The chemical problem at this site on bacterial hydroxyproline-2-epimerase is that greasy and charged side chains lie together. Leucine, isoleucine, valine and tyrosine offer nonpolar surface, but they sit among acids and bases on strands, loops and a short piece of helix. A binder has to cover the first group while accommodating the second.

The target sequence is: MAKHIFDCIDAHTCGNPVRLVRSGAPELIGENMMDKREHFIKDYYWILKSLMFEPRGHDLMSGGFLYQPKSDEFDVGILFIETSGCLPMCGHGTIGLVTIMIEEKLVIPKNKGMVILETPAGRVDAYFSVKNGKVSM

The starting binder is a nanobody: EVQLQESGGGLVQAGGSLRLSCAASGSIDRIASSGWYRQAPGKQREVVAVITVVDIIKYVDSVKGRFTISRDNAKNTVYLQMNSLKPEDTAVYYCNVALRDPYGTEEWGKGTLVTVSS

Computed backbone of the complex, before any changes:
Amino acid sequence: MAKHIFDCIDAHTCGNPVRLVRSGAPELIGENMMDKREHFIKDYYWILKSLMFEPRGHDLMSGGFLYQPKSDEFDVGILFIETSGCLPMCGHGTIGLVTIMIEEKLVIPKNKGMVILETPAGRVDAYFSVKNGKVSM
Amino acid sequence: EVQLQESGGGLVQAGGSLRLSCAASGSIDRIASSGWYRQAPGKQREVVAVITVVDIIKYVDSVKGRFTISRDNAKNTVYLQMNSLKPEDTAVYYCNVALRDPYGTEEWGKGTLVTVSS
């Protein structure tokens, strides 16, 4: 049995539980997030089952990984996971993951009040504001 | 508190290579990102490269394709591999970390001199 350690940040955003994997994310092959998603599904789907299914997760939880995006047009690449699958896009997941990445300073947005995401489904511009260290979207 | 110790600076001819290292100690669990900045004589300090704890990387345009930032979590060390060095890269290079707190706390190393001769 291989030993794998995942360091996660769990939070609630707008009443939705979210899990961002801070370390332990797999290295994925792909020129973009769509290709990386295909690699994850092929070789790493066991990670989704390990993190998102009971006892470590549950059906209401959204999860995700952050990756270097395909180009400087984007601030960050996102891969979404939940019990229903490794989705190309997830609205609840986006809200939760953006909140965590900004509050925890995991990304370096090039534009004030906006982070540009590369998702497997394409570009997403996520707008946010910060008040007293707290993010709102 | 986080303490930073740079190493690897020196004199190199144009076209050469150096690798800078920055070892971090102390409250390292609070680090959100690490980076390299440089300050040439008579100029303001500028960002060179930044890497976050989730391996999101940014470079200043003038070093893209020549410099590579990386980190080794087991050694709590961040590296800057500098290839194809130019005289314009001559500067004191500083290691920097940003902490996960609402105040935007940063910690700086003392710097290491890189001199690139023609």
């Amino acid at each position: 049995m291989a030993k794998h350690i995942f360091d996660c940040i769990d939070a609630h955003t707008c009443g939705n539980p979210v899990r961002l994997v801070r370390s332990g994310a797999p290295e994925l092959i792909g020129e973009n997030m769509m290709d990386k998603r295909e690699h994850f599904i092929k070789d790493y789907y066991w990670i989704l089952k390990s993190l998102m299914f009971e006892p470590r997760g549950h059906d209401l939880m959204s999860g995700g990984f952050l990756y270097q995006p395909k180009s400087d047009e984007f601030d960050v690449g996102i891969l979404f996971i939940e019990t229903s699958g490794c989705l190309p896009m997830c609205g609840h997941g986006t809200i939760g993951l953006v909140t965590i990445m900004i509050e925890e300073k995991l990304v370096i947005p090039k534009n004030k009040g906006m982070v540009i995401l590369e998702t497997p489904a394409g570009r997403v511009d996520a707008y946010f504001s910060v008040k007293n260290g707290k993010v709102s979207m | 508190e986080v303490q930073l110790q740079e190493s690897g600076g020196g004199l190199v001819q144009a076209g050469g290579s150096l690798r800078l290292s920055c070892a971090a100690s102390g409250s390292i669990d609070r680090i959100a990102s690490s980076g390299w900045y440089r300050q040439a004589p008579g100029k303001q300090r500028e960002v060179v490269a930044v890497i976050t704890v989730v391996d999101i990387i940014k470079y200043v345009d003038s070093v893209k394709g020549r410099f590579t930032i990386s980190r080794d979590n087991a050694k709590n060390t961040v590296y800057l591999q500098m290839n194809s060095l130019k005289p314009e890269d001559t500067a004191v290079y500083y290691c920097n970390v940003a902490l996960r707190d609402p105040y935007g706390t940063e910690e700086w190393g003392k710097g290491t001199l890189v001199t690139v001769s023609s």

Numbering runs sequentially along each chain, not by an antibody scheme. Every complex here is modeled, and every binding outcome is a prediction drawn from those models. Each step edits the template, meaning the best design so far, and is judged against it.

At the outset, the binder's CDR2 lies across the target's strand residues Arg22, Leu66, Tyr67 and Val76 and its loop residues Leu106 and Ile108. CDR1 touches target Lys105, and Arg100 in CDR3 forms a salt bridge with target Glu104. In the framework, Lys64 pairs with target Asp72, which also has the binder's Asp61 nearby.

The first step is Ile57→Trp + Ala98→Leu. In CDR2, Ile57 makes a backbone hydrogen bond to target Gln68, while Ala98 in CDR3 has no lasting contact. The pair is expected to enhance affinity, and both edits enter the template. Trp57 keeps the hydrogen bond and adds side-chain contact with Gln68, and Leu98 reaches target Lys105, although Val54 loses target Leu66. The larger side chains probably help by covering the carbon stems of these polar residues, but their shares cannot be separated.

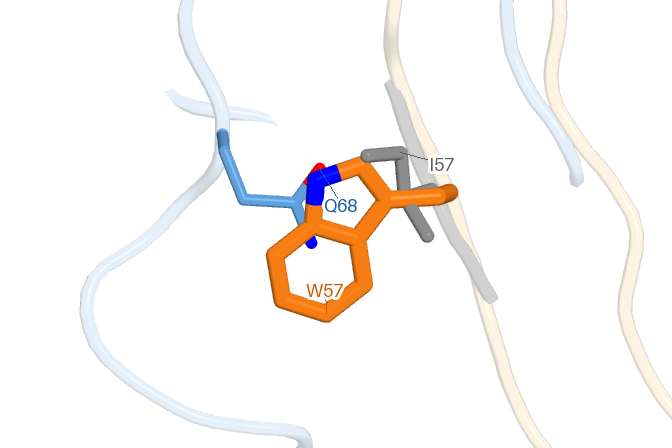
Ile57→Trp beside target Gln68, with the old side chain in gray, the new one in orange and target residues in blue. Dashes in these pictures mark polar contacts in a single prediction; a bond that most other predictions lack is treated as absent in the text.

Thr52→Ser + Lys58→Pro alters two CDR2 residues. Thr52 hydrogen-bonds to the backbone of target Leu106 and rests against Leu106, Val107 and Ile108. Lys58 forms a salt bridge with target Asp75 and meets Ile108 through both a backbone hydrogen bond and nonpolar contact. Predicted binding is far weaker, and the template stands. The variant cannot be placed reliably on the target. Serine lacks threonine's methyl group, and proline removes a charge while constraining the backbone, so either could be responsible.

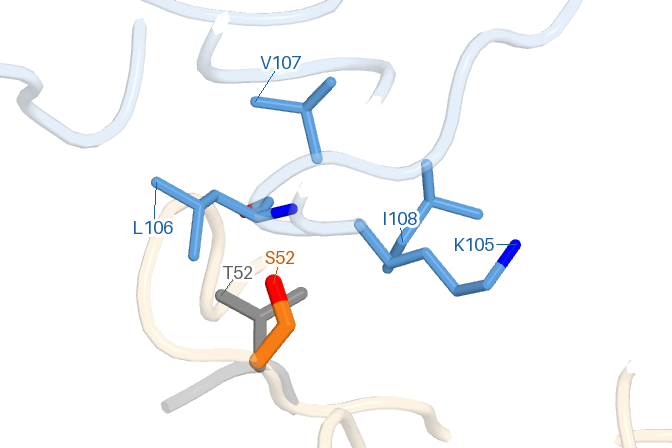
Thr52→Ser near target Lys105, Leu106, Val107 and Ile108, with the variant laid onto the earlier design's pose.

Ile56→Thr changes the CDR2 residue that lies against target Tyr67 and Val76. This edit scores far below the template and is dropped. No dependable binding geometry emerges. Threonine keeps the branched shape but is shorter and carries a hydroxyl, which likely suits this nonpolar patch poorly.

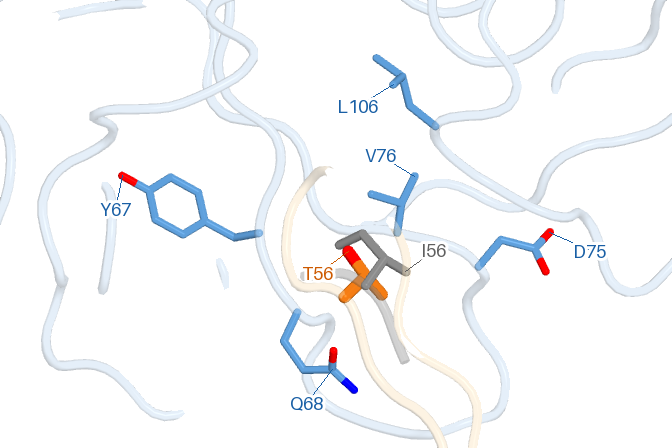
Ile56→Thr among target Tyr67, Gln68, Asp75, Val76 and Leu106.

Ile56→Leu + Trp57→Ile swaps the residue on target Tyr67 and Val76 for its isomer and restores the original residue beside Gln68. The combination is expected to reduce affinity sharply and is not kept. Leu56 retains both partners and adds target Val107, and Asp101 gains a backbone hydrogen bond to target Lys105. However, Ile57 keeps only the hydrogen bond to Gln68, Thr52 loses Val107, and Lys58 loses its nonpolar contact with Ile108. Shifted branching may unsettle CDR2, though removing the indole could also account for the loss.

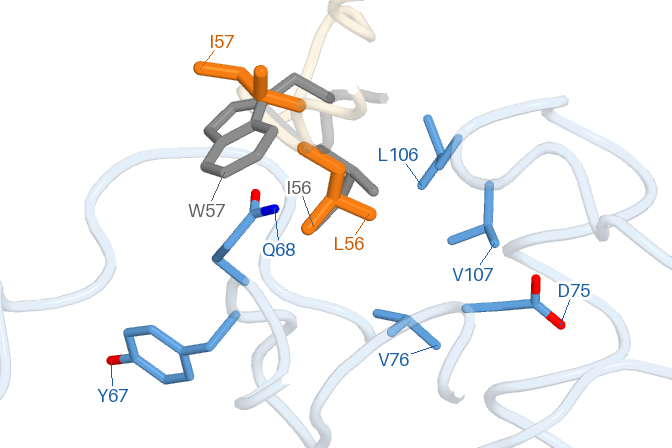
Ile56→Leu + Trp57→Ile with target Tyr67, Gln68, Asp75, Val76, Leu106 and Val107.

Next comes Trp57→Tyr + Lys58→Trp, at the residues that engage target Gln68 and bridge Asp75 to Ile108, respectively. Predicted binding is weaker, so the template is unchanged. Tyr57 reproduces the Gln68 contacts. Trp58 keeps the hydrogen bond to Ile108 and touches target Lys110, but the salt bridge is gone, and neither it nor Thr52 now rests against Ile108. Small gains by the binder's Ser33, Ile56 and Lys64 do not compensate. The missing charge is a plausible cause, though it is not tested alone.

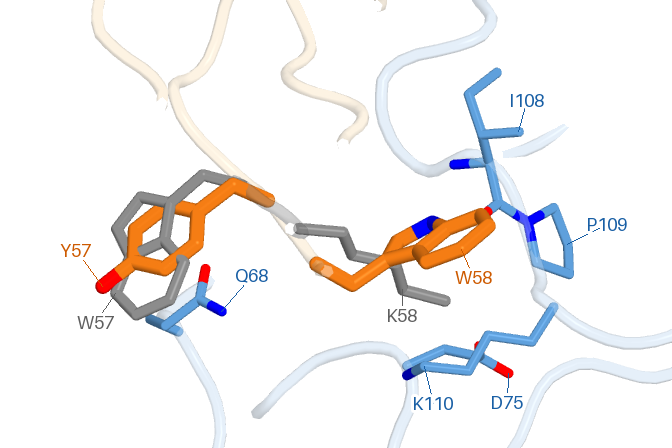
Trp57→Tyr + Lys58→Trp with target Gln68, Asp75, Ile108, Pro109 and Lys110.

Ile56→Leu + Leu99→Phe combines the residue on target Tyr67 and Val76 with a CDR3 residue that only grazes target Lys105. The result is predicted to be strongly deleterious, and neither edit is retained. Phe99 stays marginal, while Leu56 keeps its partners and adds target Leu66. Again Thr52 loses Val107 and Lys58 loses nonpolar contact with Ile108. The same losses in both Leu56 variants suggest that leucine displaces its neighbors, although each has a second edit.

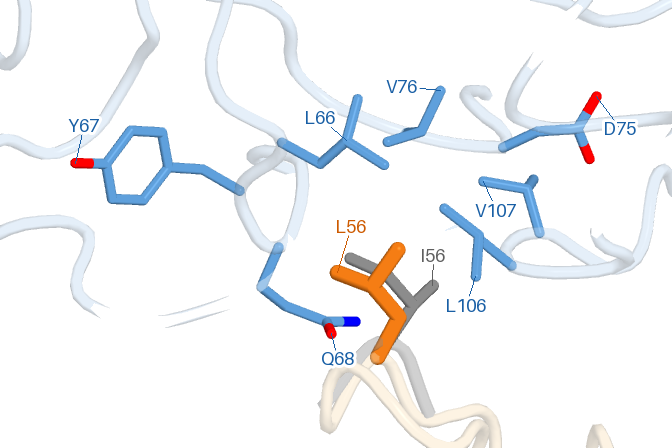
Ile56→Leu with target Leu66, Tyr67, Gln68, Asp75, Val76, Leu106 and Val107.

Asp101→Met replaces a CDR3 acid that just brushes target Lys105. It scores far below the template and is set aside. Met101 finds no stable partner. Leu99 gains a backbone hydrogen bond to Lys105, but Val50 and Thr52 lose target Ile108, and Thr52 also loses Val107. Such distant effects suggest that the aspartate helps set the shape of CDR3 and thus the seating of the binder.

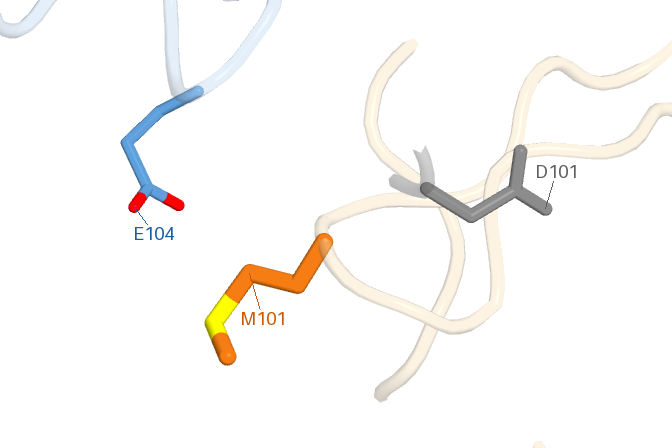
Asp101→Met with target Glu104.

Thr52→Asp puts a charge at the position that hydrogen-bonds to target Leu106 and fits against Leu106, Val107 and Ile108. A large reduction in affinity is expected, and threonine stays. The model yields no trustworthy arrangement of the complex. A carboxylate would be costly to bury among these nonpolar residues, and it cannot donate a hydrogen bond as a hydroxyl can.

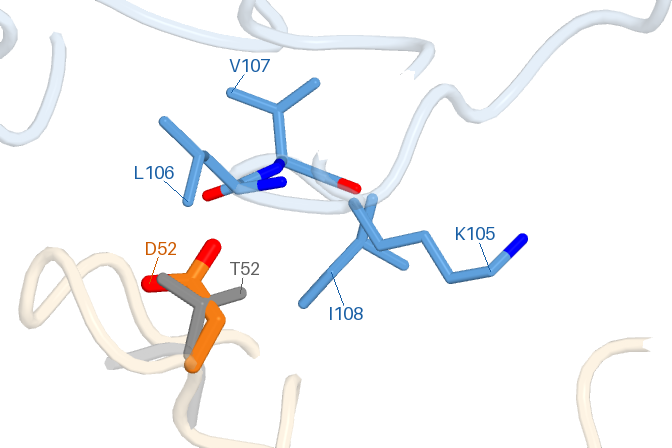
Thr52→Asp near target Lys105, Leu106, Val107 and Ile108, with the variant superposed on the earlier design's pose.

Ala32→Gly + Ile56→Val trims two side chains, one in CDR1 touching target Lys105 and the other on target Tyr67 and Val76. Predicted binding is much weaker, and the template holds. Both new residues make only glancing contacts, while Val50 and Thr52 lose Ile108 and Thr52 loses Val107. Each edit removes just one carbon, so the fit here appears to have little slack, though the blame cannot be divided.

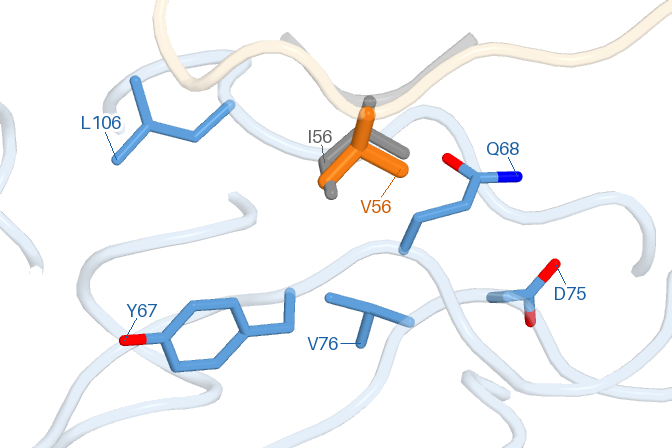
Ile56→Val with target Tyr67, Gln68, Asp75, Val76 and Leu106.

In Val54→Leu + Asp101→Ile, the CDR2 valine sits against target Arg22 and Leu106, and the aspartate is at the fringe of target Lys105. The variant scores far below the template and is discarded. Its position on the target is uncertain. Leucine may crowd the valine's niche, but replacing Asp101 has already been costly on its own and could be enough.

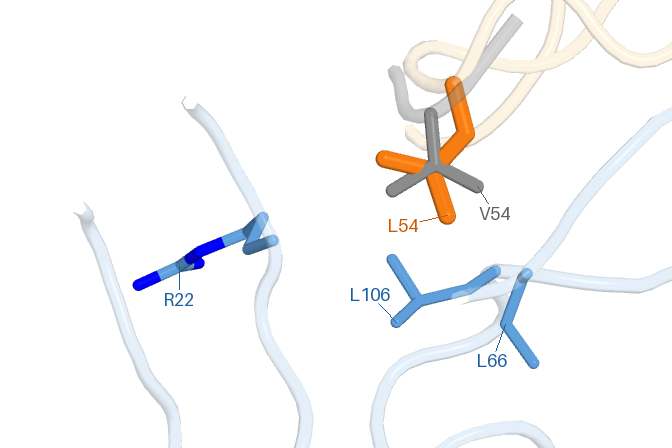
Val54→Leu with target Arg22, Leu66 and Leu106.

Asp55→Trp + Arg100→Ile replaces two charged residues. Asp55 in CDR2 lightly touches target Gln68, and Arg100 pairs with target Glu104 while lying near the similarly charged Arg22. The pair is predicted to be highly deleterious and is not adopted. No well-defined complex results. Isoleucine would relieve any repulsion from Arg22 but cannot form the salt bridge, and a bulky tryptophan might separately disturb CDR2.

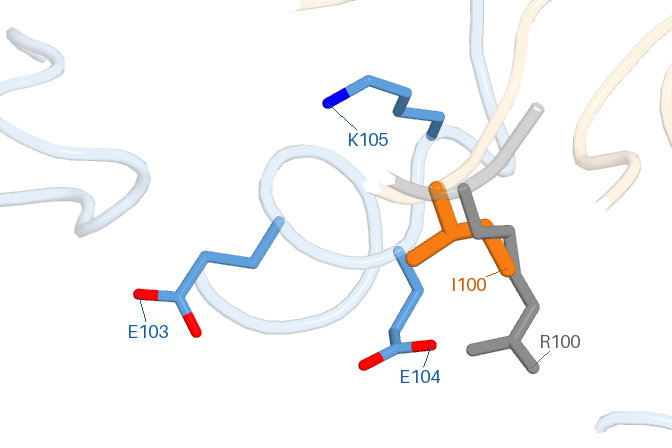
Arg100→Ile with target Glu103, Glu104 and Lys105.

Asp101→Glu lengthens the acid at the edge of target Lys105 by one methylene. The edit is expected to reduce affinity greatly, so aspartate remains. Glu101 has no persistent contact, although the binder's Tyr103 now meets target Lys105 and Gly133. The contacts do not explain the loss. Taken with the methionine and isoleucine variants, it suggests that aspartate's short geometry matters and charge alone is insufficient.

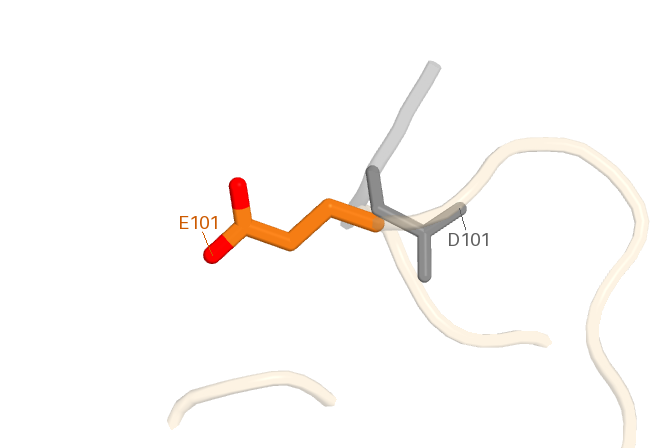
Asp101→Glu, with no target residue close enough to be drawn.

Val54→Trp places a large ring where valine meets target Arg22 and Leu106. Predicted binding is far weaker, and the edit is rejected. The binder has no reliable placement. The likeliest reading is that this niche has room only for a small side chain, which also fits the leucine variant.

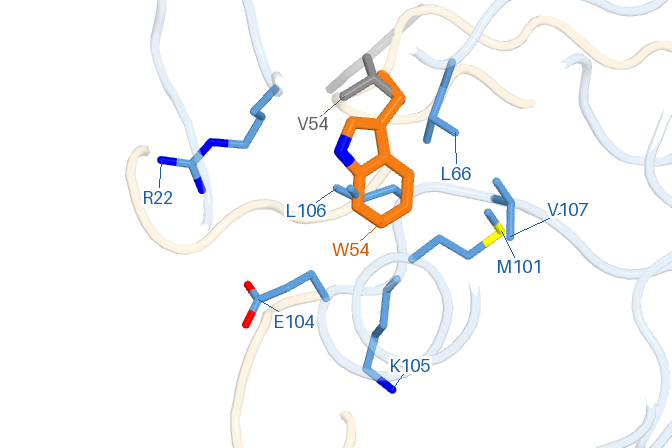
Val54→Trp laid onto the earlier design's pose, among target Arg22, Leu66, Met101, Glu104, Lys105, Leu106 and Val107.

Ser34→Thr + Glu106→Gln edits binder residues in CDR1 and CDR3, neither of which holds a contact with the target. The pair scores above the template, and both edits are carried forward. The new residues do not engage the target either, so contacts offer no explanation. An added methyl or a removed negative charge might act indirectly on the binder's loops.

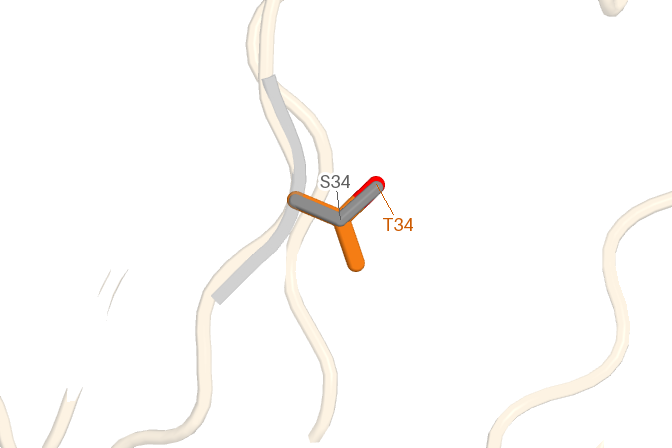
Ser34→Thr, with no target residue near enough to be shown.

Thr52→Ile + Lys58→Arg changes the residue bound to the target's Leu106–Ile108 stretch and the lysine that engages Asp75 and Ile108 near the positive Lys110. The combination is predicted to be strongly deleterious, and the template stands. The modeled placement is unreliable. Isoleucine has no hydroxyl to offer the Leu106 backbone, and arginine preserves the charge with a bulkier tip. Either could spoil the fit.

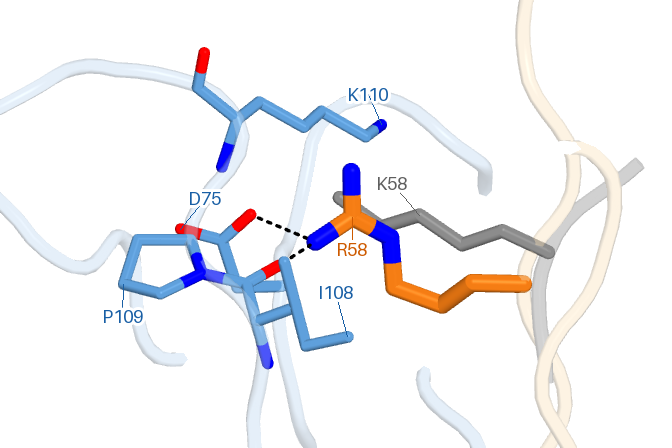
Lys58→Arg with target Asp75, Ile108, Pro109 and Lys110.

Thr52→His + Trp57→Phe alters that same threonine, seated on target Leu106, Val107 and Ile108, along with the tryptophan against target Gln68. A steep fall in affinity is expected, and both edits are dropped. The model settles on no credible complex. Histidine is probably too large for the threonine's space, consistent with the poor showing of every replacement there, while phenylalanine's effect remains unknown.

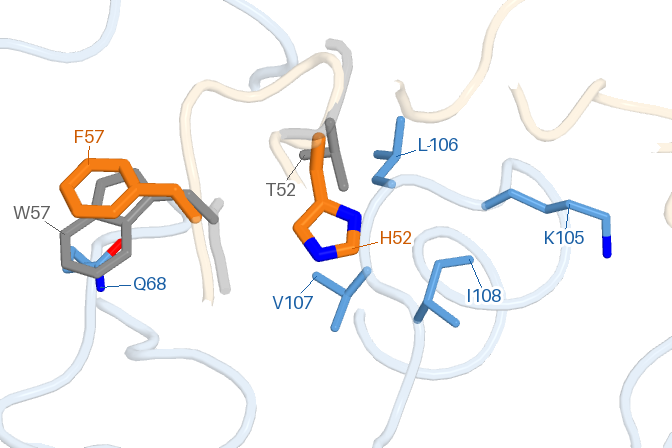
Thr52→His + Trp57→Phe with target Gln68, Lys105, Leu106, Val107 and Ile108.

Gly104→Asn adds a side chain to a binder CDR3 position that only skims target Lys105. The edit is predicted to be beneficial and joins the template. Asn104 hydrogen-bonds to Lys105, and the binder's Leu99 and Asp101 each gain a backbone hydrogen bond to the same residue. The amide probably supplies a polar partner while steadying the loop around the lysine.

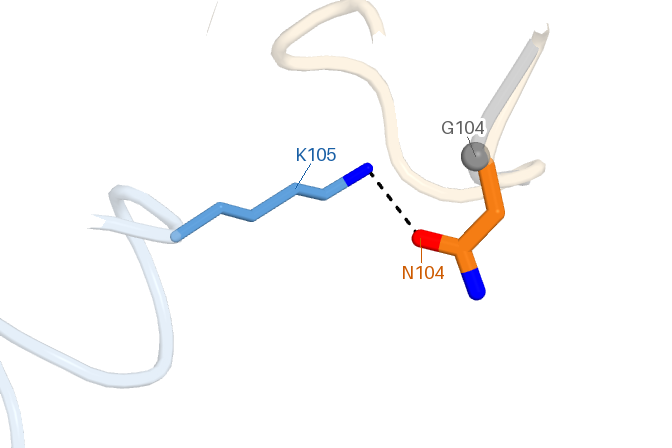
Gly104→Asn beside target Lys105.

The best design therefore carries Ser34→Thr + Ile57→Trp + Ala98→Leu + Gly104→Asn + Glu106→Gln. It scores far above the starting nanobody, and its interface is modeled with confidence.

Its sequence is: EVQLQESGGGLVQAGGSLRLSCAASGSIDRIASTGWYRQAPGKQREVVAVITVVDIWKYVDSVKGRFTISRDNAKNTVYLQMNSLKPEDTAVYYCNVLLRDPYNTQEWGKGTLVTVSS

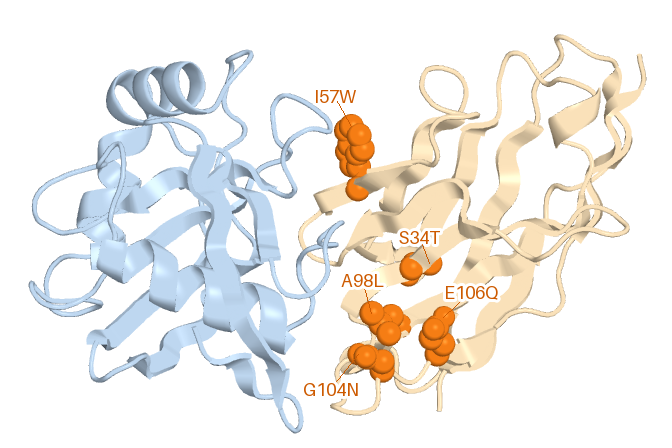
The whole final complex, with the target in pale blue, the binder in pale orange and side chains that differ from the start as orange spheres.

The predictions favor a closely fitted CDR2 built on compact, branched side chains. The target's Leu106–Ile108 stretch suits Thr52, which offers both a hydroxyl and a methyl, with Val50 beside it. Target Tyr67 and Val76 suit Ile56, and the niche at Arg22 and Leu106 suits Val54. Around this core, the favored design keeps Lys58 for target Asp75 and Ile108, Lys64 for Asp72 and Arg100 for Glu104, though none of these salt bridges is tested alone.

The room for predicted gains lies at the polar rim. Target Gln68 accepts the broad ring of Trp57, and target Lys105 takes nonpolar contact from Ala32 and Leu98 together with hydrogen bonds from Asn104 and the CDR3 backbone. Of these edits, only Asn104 is shown to help by itself. The models argue against charge at binder position 52, polarity at 56 and bulk at 54, and they give no support to even conservative swaps at those positions. They also favor leaving Asp101 alone, however minor its contact with the target appears.